# Designing an antibody Fv against the SSV2p09 C-terminus

The target is the C-terminus of the fuselloviral protein SSV2p09, from Saccharolobus solfataricus. The site is a mostly helical surface mixing charged and hydrophobic side chains.

Target sequence: MINEHYYEGLQDKYDLTLYVKAKDSYYPLVWIDITGSSWTEEQSKERYGESVYAILSAKVEVAIKHDVMGRVWFIHYNDTEDKLKCISALQILNLERQGKIKKDKFERDAKSEYYLIPVSMWKNLVELRVAIKGFYQSFKEYLTRVSGK

Starting Fv: VH: DVQLQESGPSLVKPSQTLSLTCSVTGDFIFLTEWSWIRKFPGNRLEYMGYVAVFNFTYYNPSLKSRISITRDTSKNQYYLDLNSVTTEDTATYYCANSRGVYWGQGTLVTVSA VL: DIVLTQSPATLSVTPGNSVSLSCRASQSVSDLLHWYQQKSHESPRLLIKFASKLESGIPSRFSGSGSGTDFTLSINSVETEDFGMYFCQQLGGGLHTFGGGTKLEIK

The predicted pose of the binder on its target:
């Protein structure tokens, strides 16, 4: 009774979907998209004073439409730190509300809006791992409660 | 099916704290965003705020010093606390999921001396 | 904050006729706009999600259109059960603000 059709098609919008198996069903926990604009760092530093990575605003809008903003995560490879970094759709929206980022158009893609997110605002990949563990633990607790009535 | 039900007092005195509970069945509240909305006399709706994963909250700026939205995932409930109420806070209070598909039945709260 | 302005405030219609209700946003909300119906003593009921998608169980005489700042809810051949309040709600900003509503009433 926890499999939901309102997640239909969401796996086609992002690069990866992480599932947990519950009996004969799969329940999606998080969706992950890997961002990969190879020229974003150099151009963004000239325009914004530090490196930024761009995320299509449409991908954040998909998370809003499916009410999964805290469960959609973006990952990029940070060349300078030689590390993977992450940020959730919910964190992006909260930054926008705080006035710390805004939607903008890139020079070479005038039809699409992007969230331009300075590298200093991206999180260590450990935060995604903690989020996955937290969702998994809460999900197991829910299954125990439902089976116990 | 998802069901939401508001509970709490129907009468609160000015300067007190209005506290309401939303009980959710049929869905897991920790996974998504859960809202409080109120309807004033005269049919005006006001979005009060939400609580989300990792206990992130967002509050209507007009309420930010008075409002607290919290949750208890072990009870599958979330809560509204509105402090320092006045007669202008008299309204029907609804809990709802942030998608707007599921709403509680609403509870009228009157603030009166 | 994003302000939603609904017009007209009141719309009188004879059953069987068609109507259109307007919602205008102070800034673009893309297609992140919902339409609700609320009858007296009832909770709001979601009609149209994301500007144009009909919610499950809603009659096909309801439709939505628009994007950005200008949105329309259309009711083809109004029935007596359709009278009541109609609200738009935007989800493009962090605060999910509502419009002031349009009252649909019998002429």
């Amino acid at each position: 009774m926890i499999n939901e059709h309102y997640y239909e098609g969401l796996q086609d919008k992002y690069d990866l979907t992480l599932y947990v198996k519950a009996k004969d069903s799969y329940y999606p926990l998080v969706w992950i998209d890997i961002t990969g604009s190879s020229w974003t760092e150099e151009q963004s530093k000239e325009r914004y004073g530090e490196s930024v990575y761009a995320i299509l605003s449409a991908k954040v809008e998909v998370a809003i439409k499916h009410d999964v903003m805290g469960r959609v995560w973006f990952i990029h490879y940070n060349d300078t730190e030689d590390k993977l970094k992450c940020i959730s759709a919910l964190q992006i929206l909260n930054l926008e509300r705080q006035g710390k980022i805004k939607k903008d158009k890139f020079e070479r893609d005038a039809k699409s809006e992007y969230y331009l997110i300075p590298v200093s605002m991206w999180k260590n990949l450990v935060e995604l791992r903690v989020a996955i563990k937290g969702f998994y633990q809460s999900f197991k607790e829910y299954l125990t409660r439902v089976s116990g009535k | 099916d998802v069901q939401l039900q508001e509970s709490g007092p129907s009468l609160v005195k000015p300067s007190q704290t209005l506290s309401l509970t939303c009980s959710v069945t049929g869905d897991f509240i920790f996974l998504t965003e859960w809202s409080w909305i109120r309807k004033f006399p005269g049919n005006r709706l006001e979005y009060m705020g939400y609580v989300a994963v990792f206990n992130f909250t967002y509050y209507n700026p007009s309420l930010k010093s008075r409002i607290s939205i919290t949750r208890d995932t072990s009870k599958n409930q979330y809560y509204l606390d509105l402090n320092s109420v006045t007669t202008e806070d008299t309204a029907t209070y609804y809990c709802a999921n942030s998608r707007g598909v599921y709403w509680g039945q609403g509870t009228l709260v009157t603030v009166s001396a | 904050d994003i302000v939603l302005t609904q017009s007209p405030a009141t719309l009188s219609v004879t059953p069987g006729n068609s109507v259109s209700l307007s919602c205008r946003a102070s800034q673009s909300v893309s297609d992140l706009l919902h339409w609700y119906q609320q009858k007296s003593h009832e909770s709001p009921r979601l009609l149209i999600k994301f500007a144009s998608k009909l919610e499950s169980g809603i009659p096909s005489r309801f439709s939505g259109s628009g994007s950005g700042t200008d949105f329309t809810l259309s009711i083809n051949s109004v029935e007596t059960e359709d009278f009541g309040m109609y609200f738009c709600q935007q989800l493009g900003g962090g605060l999910h603000t509502f419009g002031g509503g349009t009252k649909l009433e019998i002429k």

Every structure and binding outcome here comes from computation, with nothing measured. Numbering is sequential along each chain. Binder residues are marked VH or VL, and unmarked residues belong to the target.

## Trial 1: phenylalanine in place of VH Ser98

If the starting design acquires VH Phe98, which way would binding move?

Prediction: upward, most likely. The starting design has no reliable pose, whereas the variant docks with this CDR-H3 ring against Met69. Methionine's flexible, nonpolar side chain suits an aromatic partner and plausibly provides an anchor. The variant becomes the running best.

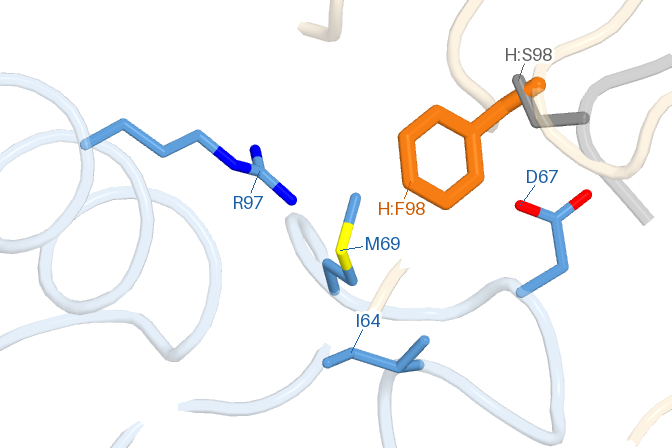
Phenylalanine in place of VH Ser98 near Ile64, Asp67 and Met69, with the old side chain gray, the new one orange and target residues blue. In every panel, a dashed line is a polar contact in that particular model; the text follows the consensus of the predictions, so the two can differ.

## Trial 2: tyrosine in place of VH Phe30

Would the VH Tyr30 variant lose grip on the target?

Prediction: no, its grip stays about the same. In CDR-H1, either ring lies against Phe135 and Ser138. Tyrosine trades Phe139 and Tyr142 for Gly134, while VH Glu33 gains a hydrogen bond to the Gly70 backbone. Gains and losses seem to cancel, and phenylalanine stays.

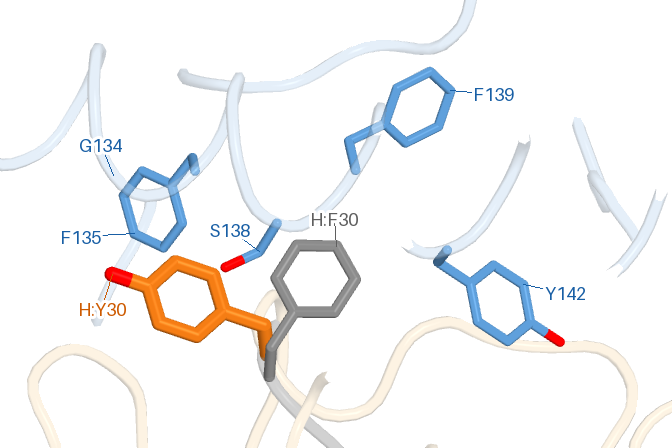
Tyrosine in place of VH Phe30, with Gly134, Phe135, Ser138, Phe139 and Tyr142.

## Trial 3: phenylalanine in place of VL Asp31

Does VL Phe31 strengthen or weaken the complex?

Prediction: it weakens it greatly. The CDR-L1 aspartate forms a salt bridge with Lys65, which an uncharged ring cannot do, and the variant has no dependable pose. Aspartate stays.

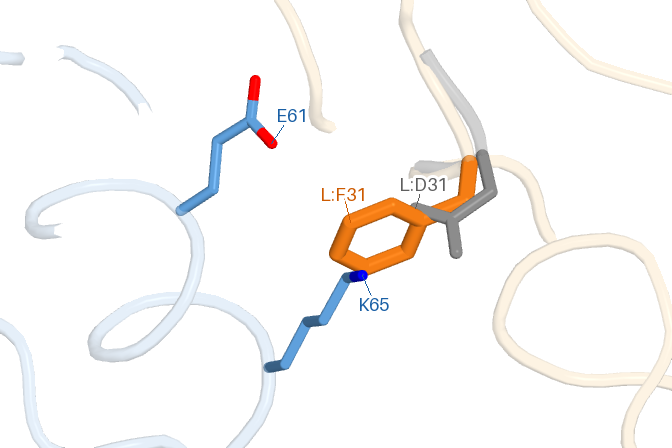
Phenylalanine in place of VL Asp31, overlaid on the earlier design's pose, with Glu61 and Lys65.

## Trial 4: aspartate in place of VL Gly93, valine in place of VL Leu95

Could these mutations give a tighter hold?

Prediction: no, a looser hold. In CDR-L3, VL Gly93 only grazes Glu96 and VL Leu95 only grazes Arg97. The variant's pose is uncertain. An acid near Glu96 or a stiffer loop might be responsible, but neither mutation is tested alone. Both are dropped.

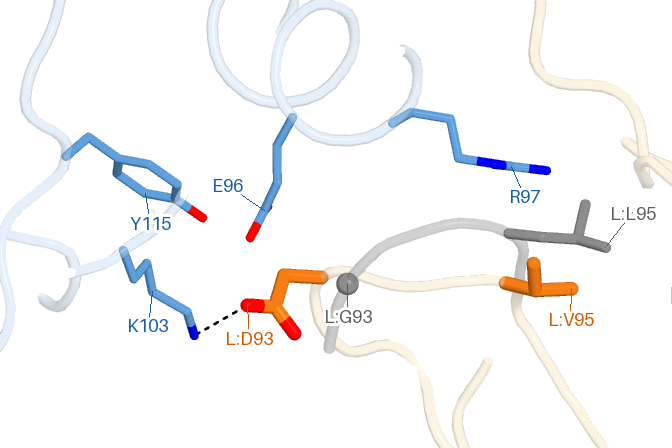
Aspartate in place of VL Gly93 and valine in place of VL Leu95, with Glu96 and Arg97.

## Trial 5: tryptophan in place of VH Tyr50

Is the effect of VH Trp50 on affinity positive, negative or null?

Prediction: negative. The CDR-H2 tyrosine rests against Leu90 and Arg97 and hydrogen bonds to Asn94 and Arg97. Bulkier and lacking the hydroxyl, tryptophan probably cannot reproduce that fit, and no convincing pose emerges. Tyrosine stays.

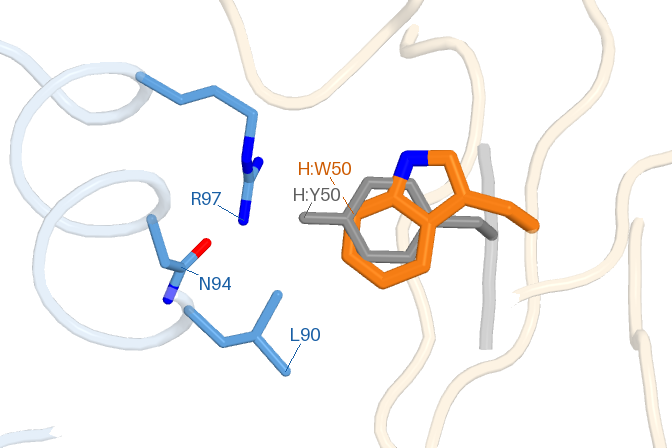
Tryptophan in place of VH Tyr50, with Leu90, Asn94 and Arg97.

## Trial 6: asparagine in place of VH Thr32

Relative to the running best, does the VH Asn32 variant bind more tightly or more loosely?

Prediction: neither. The CDR-H1 threonine sits against Asp67, while asparagine merely brushes Tyr7, Asp67 and Arg71. That packing seems to contribute little, and the running best stands.

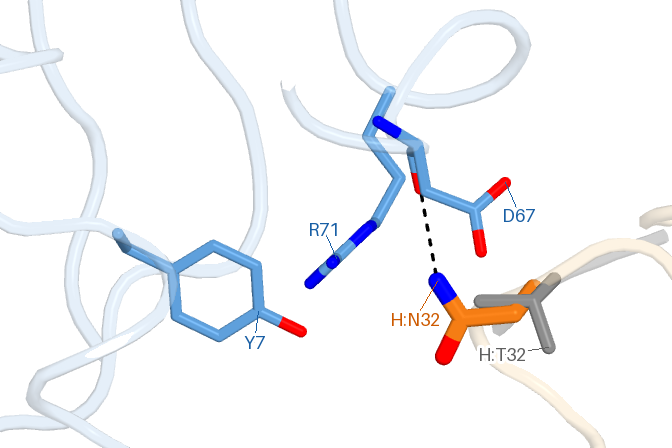
Asparagine in place of VH Thr32, with Tyr7, Asp67 and Arg71.

## Trial 7: leucine in place of VL Phe50

If the running best acquires VL Leu50, which way would binding move?

Prediction: downward, most likely. The CDR-L2 ring lies against Lys65, and with leucine the pose becomes unreliable. Leucine offers lysine neither an aromatic face nor an opposite charge, which may explain the loss. It is set aside.

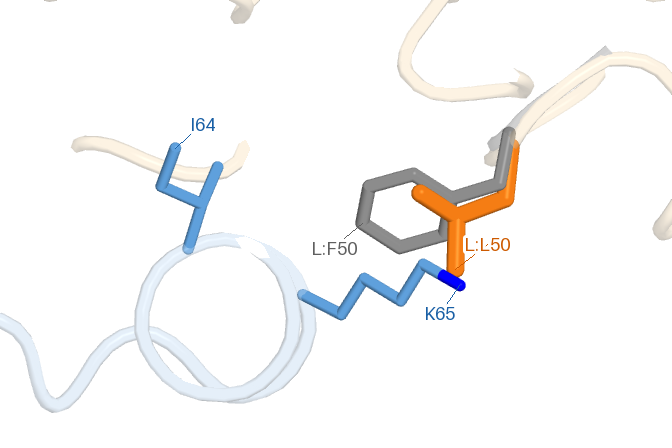
Leucine in place of VL Phe50, with Ile64 and Lys65.

## Trial 8: phenylalanine in place of VH Leu31, glutamate in place of VL Phe50

Would this variant lose grip on the target?

Prediction: no, its grip tightens. In CDR-H1, VH Leu31 contacts Tyr27 and Phe135; the new ring instead meets Phe139, which VH Phe30 releases. VL Glu50 keeps the packing against Lys65 and brings a complementary charge. VH Phe98 also gains Ile64, and VL Leu32 gains Glu61. Either mutation could account for the improvement, and both carry forward.

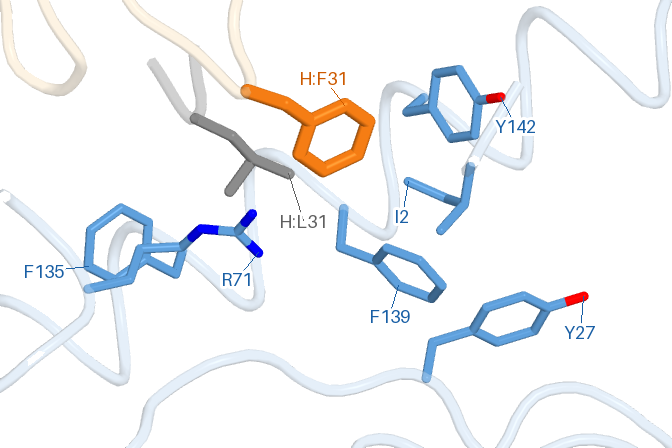
Phenylalanine in place of VH Leu31, with Tyr27, Phe135 and Phe139.

## Trial 9: tyrosine in place of VH Phe28

Does VH Tyr28 strengthen or weaken the complex?

Prediction: it does neither. This CDR-H1 ring keeps Tyr142 and now reaches Arg145, while VH Glu33 settles against Asp67. The added contacts bring no evident benefit, so the running best is unchanged.

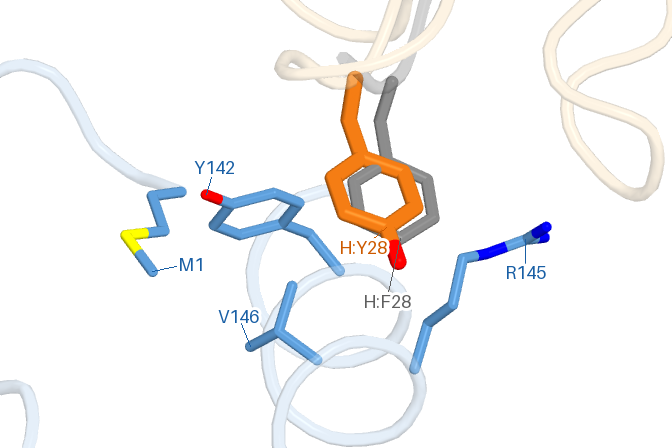
Tyrosine in place of VH Phe28, with Tyr142 and Arg145.

## Trial 10: isoleucine in place of VH Thr32

Could VH Ile32 give a tighter hold?

Prediction: no, the hold stays similar. Isoleucine makes only glancing contact with Asp67. VH Phe30 regains Phe139, but VH Phe28 loses Tyr142 and VH Glu33 loses Met69. The position again looks tolerant, and threonine remains.

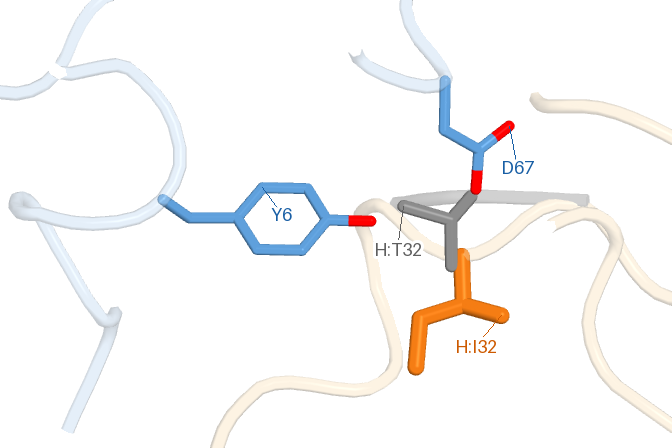
Isoleucine in place of VH Thr32, with Tyr6 and Asp67.

## Trial 11: leucine in place of VH Phe28, tyrosine in place of VH Phe98

Is the effect of this pair on affinity positive, negative or null?

Prediction: negative. VH Leu28 still contacts Tyr142. VH Phe98 spans Ile64, Asp67 and Met69, but tyrosine keeps only Met69. VH Phe30 gains Gly134 and VH Tyr50 gains a hydrogen bond to Asn94, apparently without compensating. The added hydroxyl may fit poorly, though the mutations cannot be separated. Neither is kept.

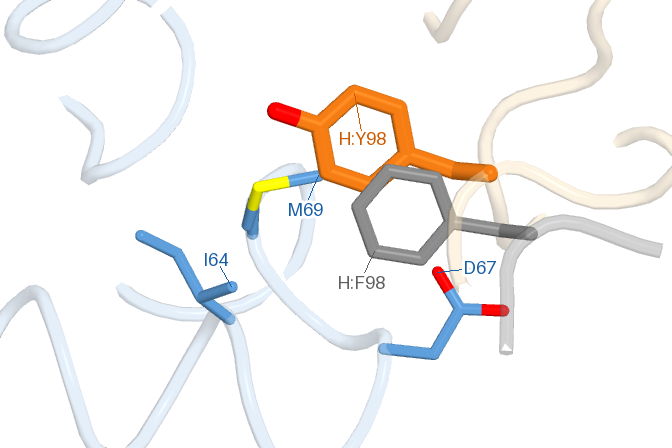
Tyrosine in place of VH Phe98, with Ile64, Asp67 and Met69.

## Trial 12: methionine in place of VL Asp31

Relative to the running best, does the VL Met31 variant bind more tightly or more loosely?

Prediction: far more loosely. Methionine removes a like charge near Glu61 but also the salt bridge to Lys65, and leaves no trustworthy pose. Together with trial 3, this suggests the bridge outweighs the repulsion. Aspartate stays.

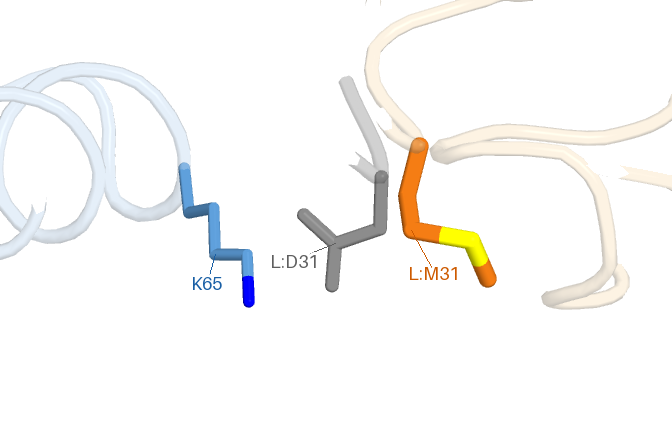
Methionine in place of VL Asp31, with Lys65.

## Trial 13: proline in place of VH Asp27, tryptophan in place of VH Phe31

If the running best acquires both mutations, which way would binding move?

Prediction: downward, most likely. VH Asp27 lies against Met1, whereas proline only skims Met1 and Tyr142. Tryptophan keeps Phe139 and adds Ile2, Leu29, Arg71 and Phe135. VL His96 gains packing and a hydrogen bond with Arg97, while VH Thr32 loses Asp67. These broader contacts do not explain the decline; strain in CDR-H1 from either mutation might. Both are dropped.

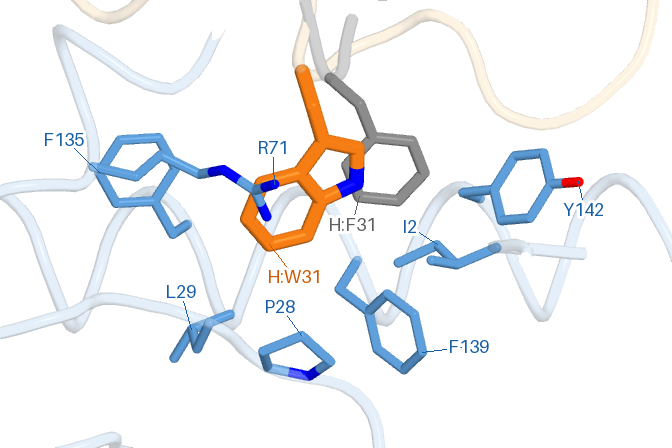
Tryptophan in place of VH Phe31, with Ile2, Leu29, Arg71, Phe135 and Phe139.

## Trial 14: serine in place of VH Glu33

Would the VH Ser33 variant lose grip on the target?

Prediction: no, its grip tightens greatly. The CDR-H1 glutamate contacts Met69 but puts negative charge beside Asp67. Small, neutral serine hydrogen bonds to Asp67 through both backbone and side chain, probably turning repulsion into attraction. This variant becomes the running best.

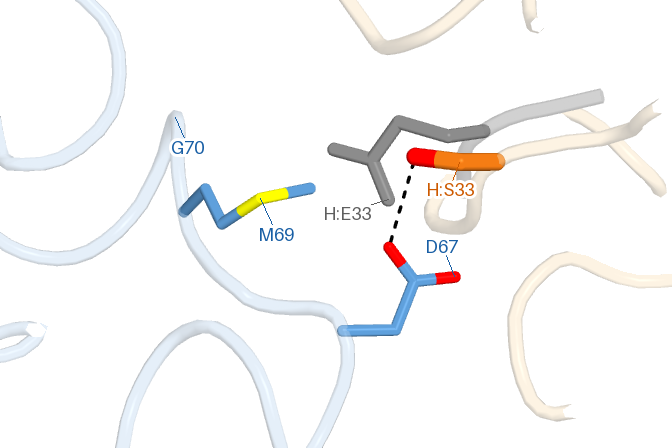
Serine in place of VH Glu33, with Asp67, Met69 and Gly70.

## Trial 15: tyrosine in place of VH Phe28, proline in place of VL His96

Does this pair strengthen or weaken the complex?

Prediction: it strengthens it. Either ring at VH 28 now contacts Tyr142 and Arg145, neither residue at VL 96 steadily touches the target, and VL Leu91 loses Ile64. The contacts leave the gain unexplained. Tyrosine alone makes little difference in trial 9, so proline may help by shaping CDR-L3, but that trial uses an earlier design. Both carry forward.

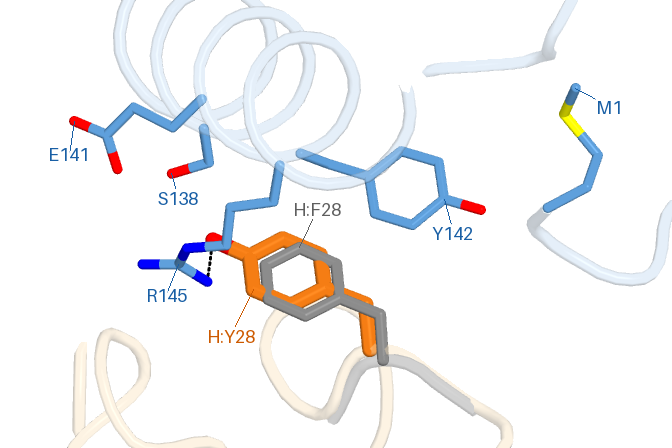
Tyrosine in place of VH Phe28, with Tyr142 and Arg145.

## Trial 16: valine in place of VH Thr32, aspartate in place of VH Ser33

Could these mutations give a tighter hold?

Prediction: no, a much looser hold. Valine loosens the contact with Asp67 and grazes Tyr6. Aspartate keeps the backbone hydrogen bond to Asp67 but exchanges serine's side-chain bond for a like charge. The pose shifts: VH Tyr28 trades Arg145 for Tyr27, VH Phe30 gains Phe139 and Tyr142, and VH Phe31 loses Ser138. Given the earlier tolerance at VH 32, repulsion is the likelier cause, though it is not isolated. Neither mutation is kept.

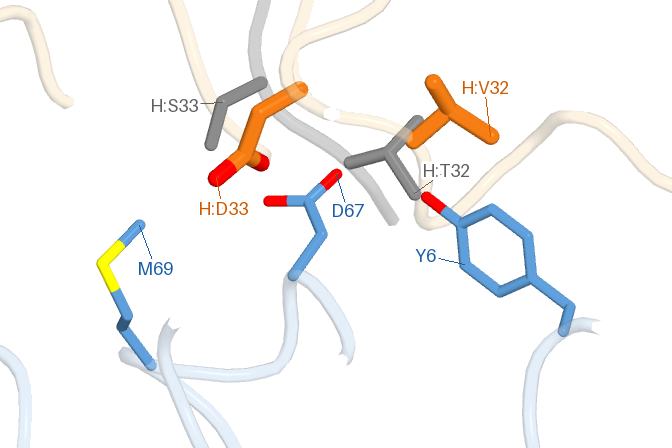
Valine in place of VH Thr32 and aspartate in place of VH Ser33, with Tyr6, Asp67 and Met69.

## Trial 17: alanine in place of VL Leu32

Is the effect of VL Ala32 on affinity positive, negative or null?

Prediction: negative. The CDR-L1 leucine nestles against Glu61, Ile64 and Lys65, which alanine seems too short to reach. VH Val53 also loses Phe135, and VH Phe54 loses Ala131 and Gly134. New bonds from VH Arg99 to the Tyr6 backbone and from VL Glu50 to Lys65 apparently cannot compensate. Leucine stays.

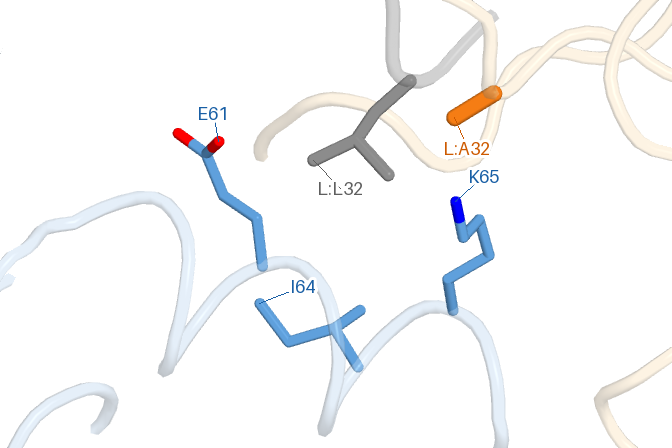
Alanine in place of VL Leu32, with Glu61, Ile64 and Lys65.

## The resulting design

The overall best comes from trial 15 and carries the new residues VH Tyr28, VH Phe31, VH Ser33, VH Phe98, VL Glu50 and VL Pro96. It has a confidently modelled interface and is predicted to bind far better than the start.

Final Fv: VH: DVQLQESGPSLVKPSQTLSLTCSVTGDYIFFTSWSWIRKFPGNRLEYMGYVAVFNFTYYNPSLKSRISITRDTSKNQYYLDLNSVTTEDTATYYCANFRGVYWGQGTLVTVSA VL: DIVLTQSPATLSVTPGNSVSLSCRASQSVSDLLHWYQQKSHESPRLLIKEASKLESGIPSRFSGSGSGTDFTLSINSVETEDFGMYFCQQLGGGLPTFGGGTKLEIK

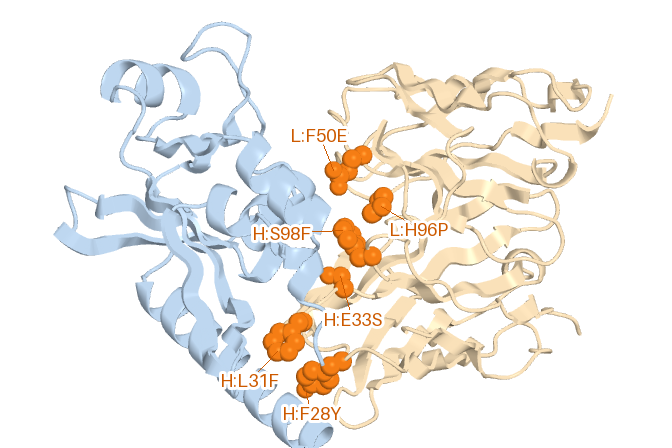
The whole final complex, with the target pale blue, the binder pale orange and side chains that differ from the start as orange spheres.

## What this target wants

Around Ile64, Asp67 and Met69, the predictions favor phenylalanine at VH 98 and a small, neutral hydrogen-bond donor at VH 33. Near Lys65, they favor aspartate at VL 31 and leucine's nonpolar bulk at VL 32, with glutamate accommodated at VL 50. Beside Arg97, they prefer tyrosine to tryptophan at VH 50. Aromatic rings at VH 28, 30, 31 and 54 cover the helix running through Phe135, Phe139 and Tyr142, while VH 32 appears tolerant.

The predictions argue against an acid at VH 33 facing Asp67, hydrophobic replacements for VL Asp31, leucine at VL 50 and trimming VL Leu32. They also warn that extra contacts alone do not make a better design.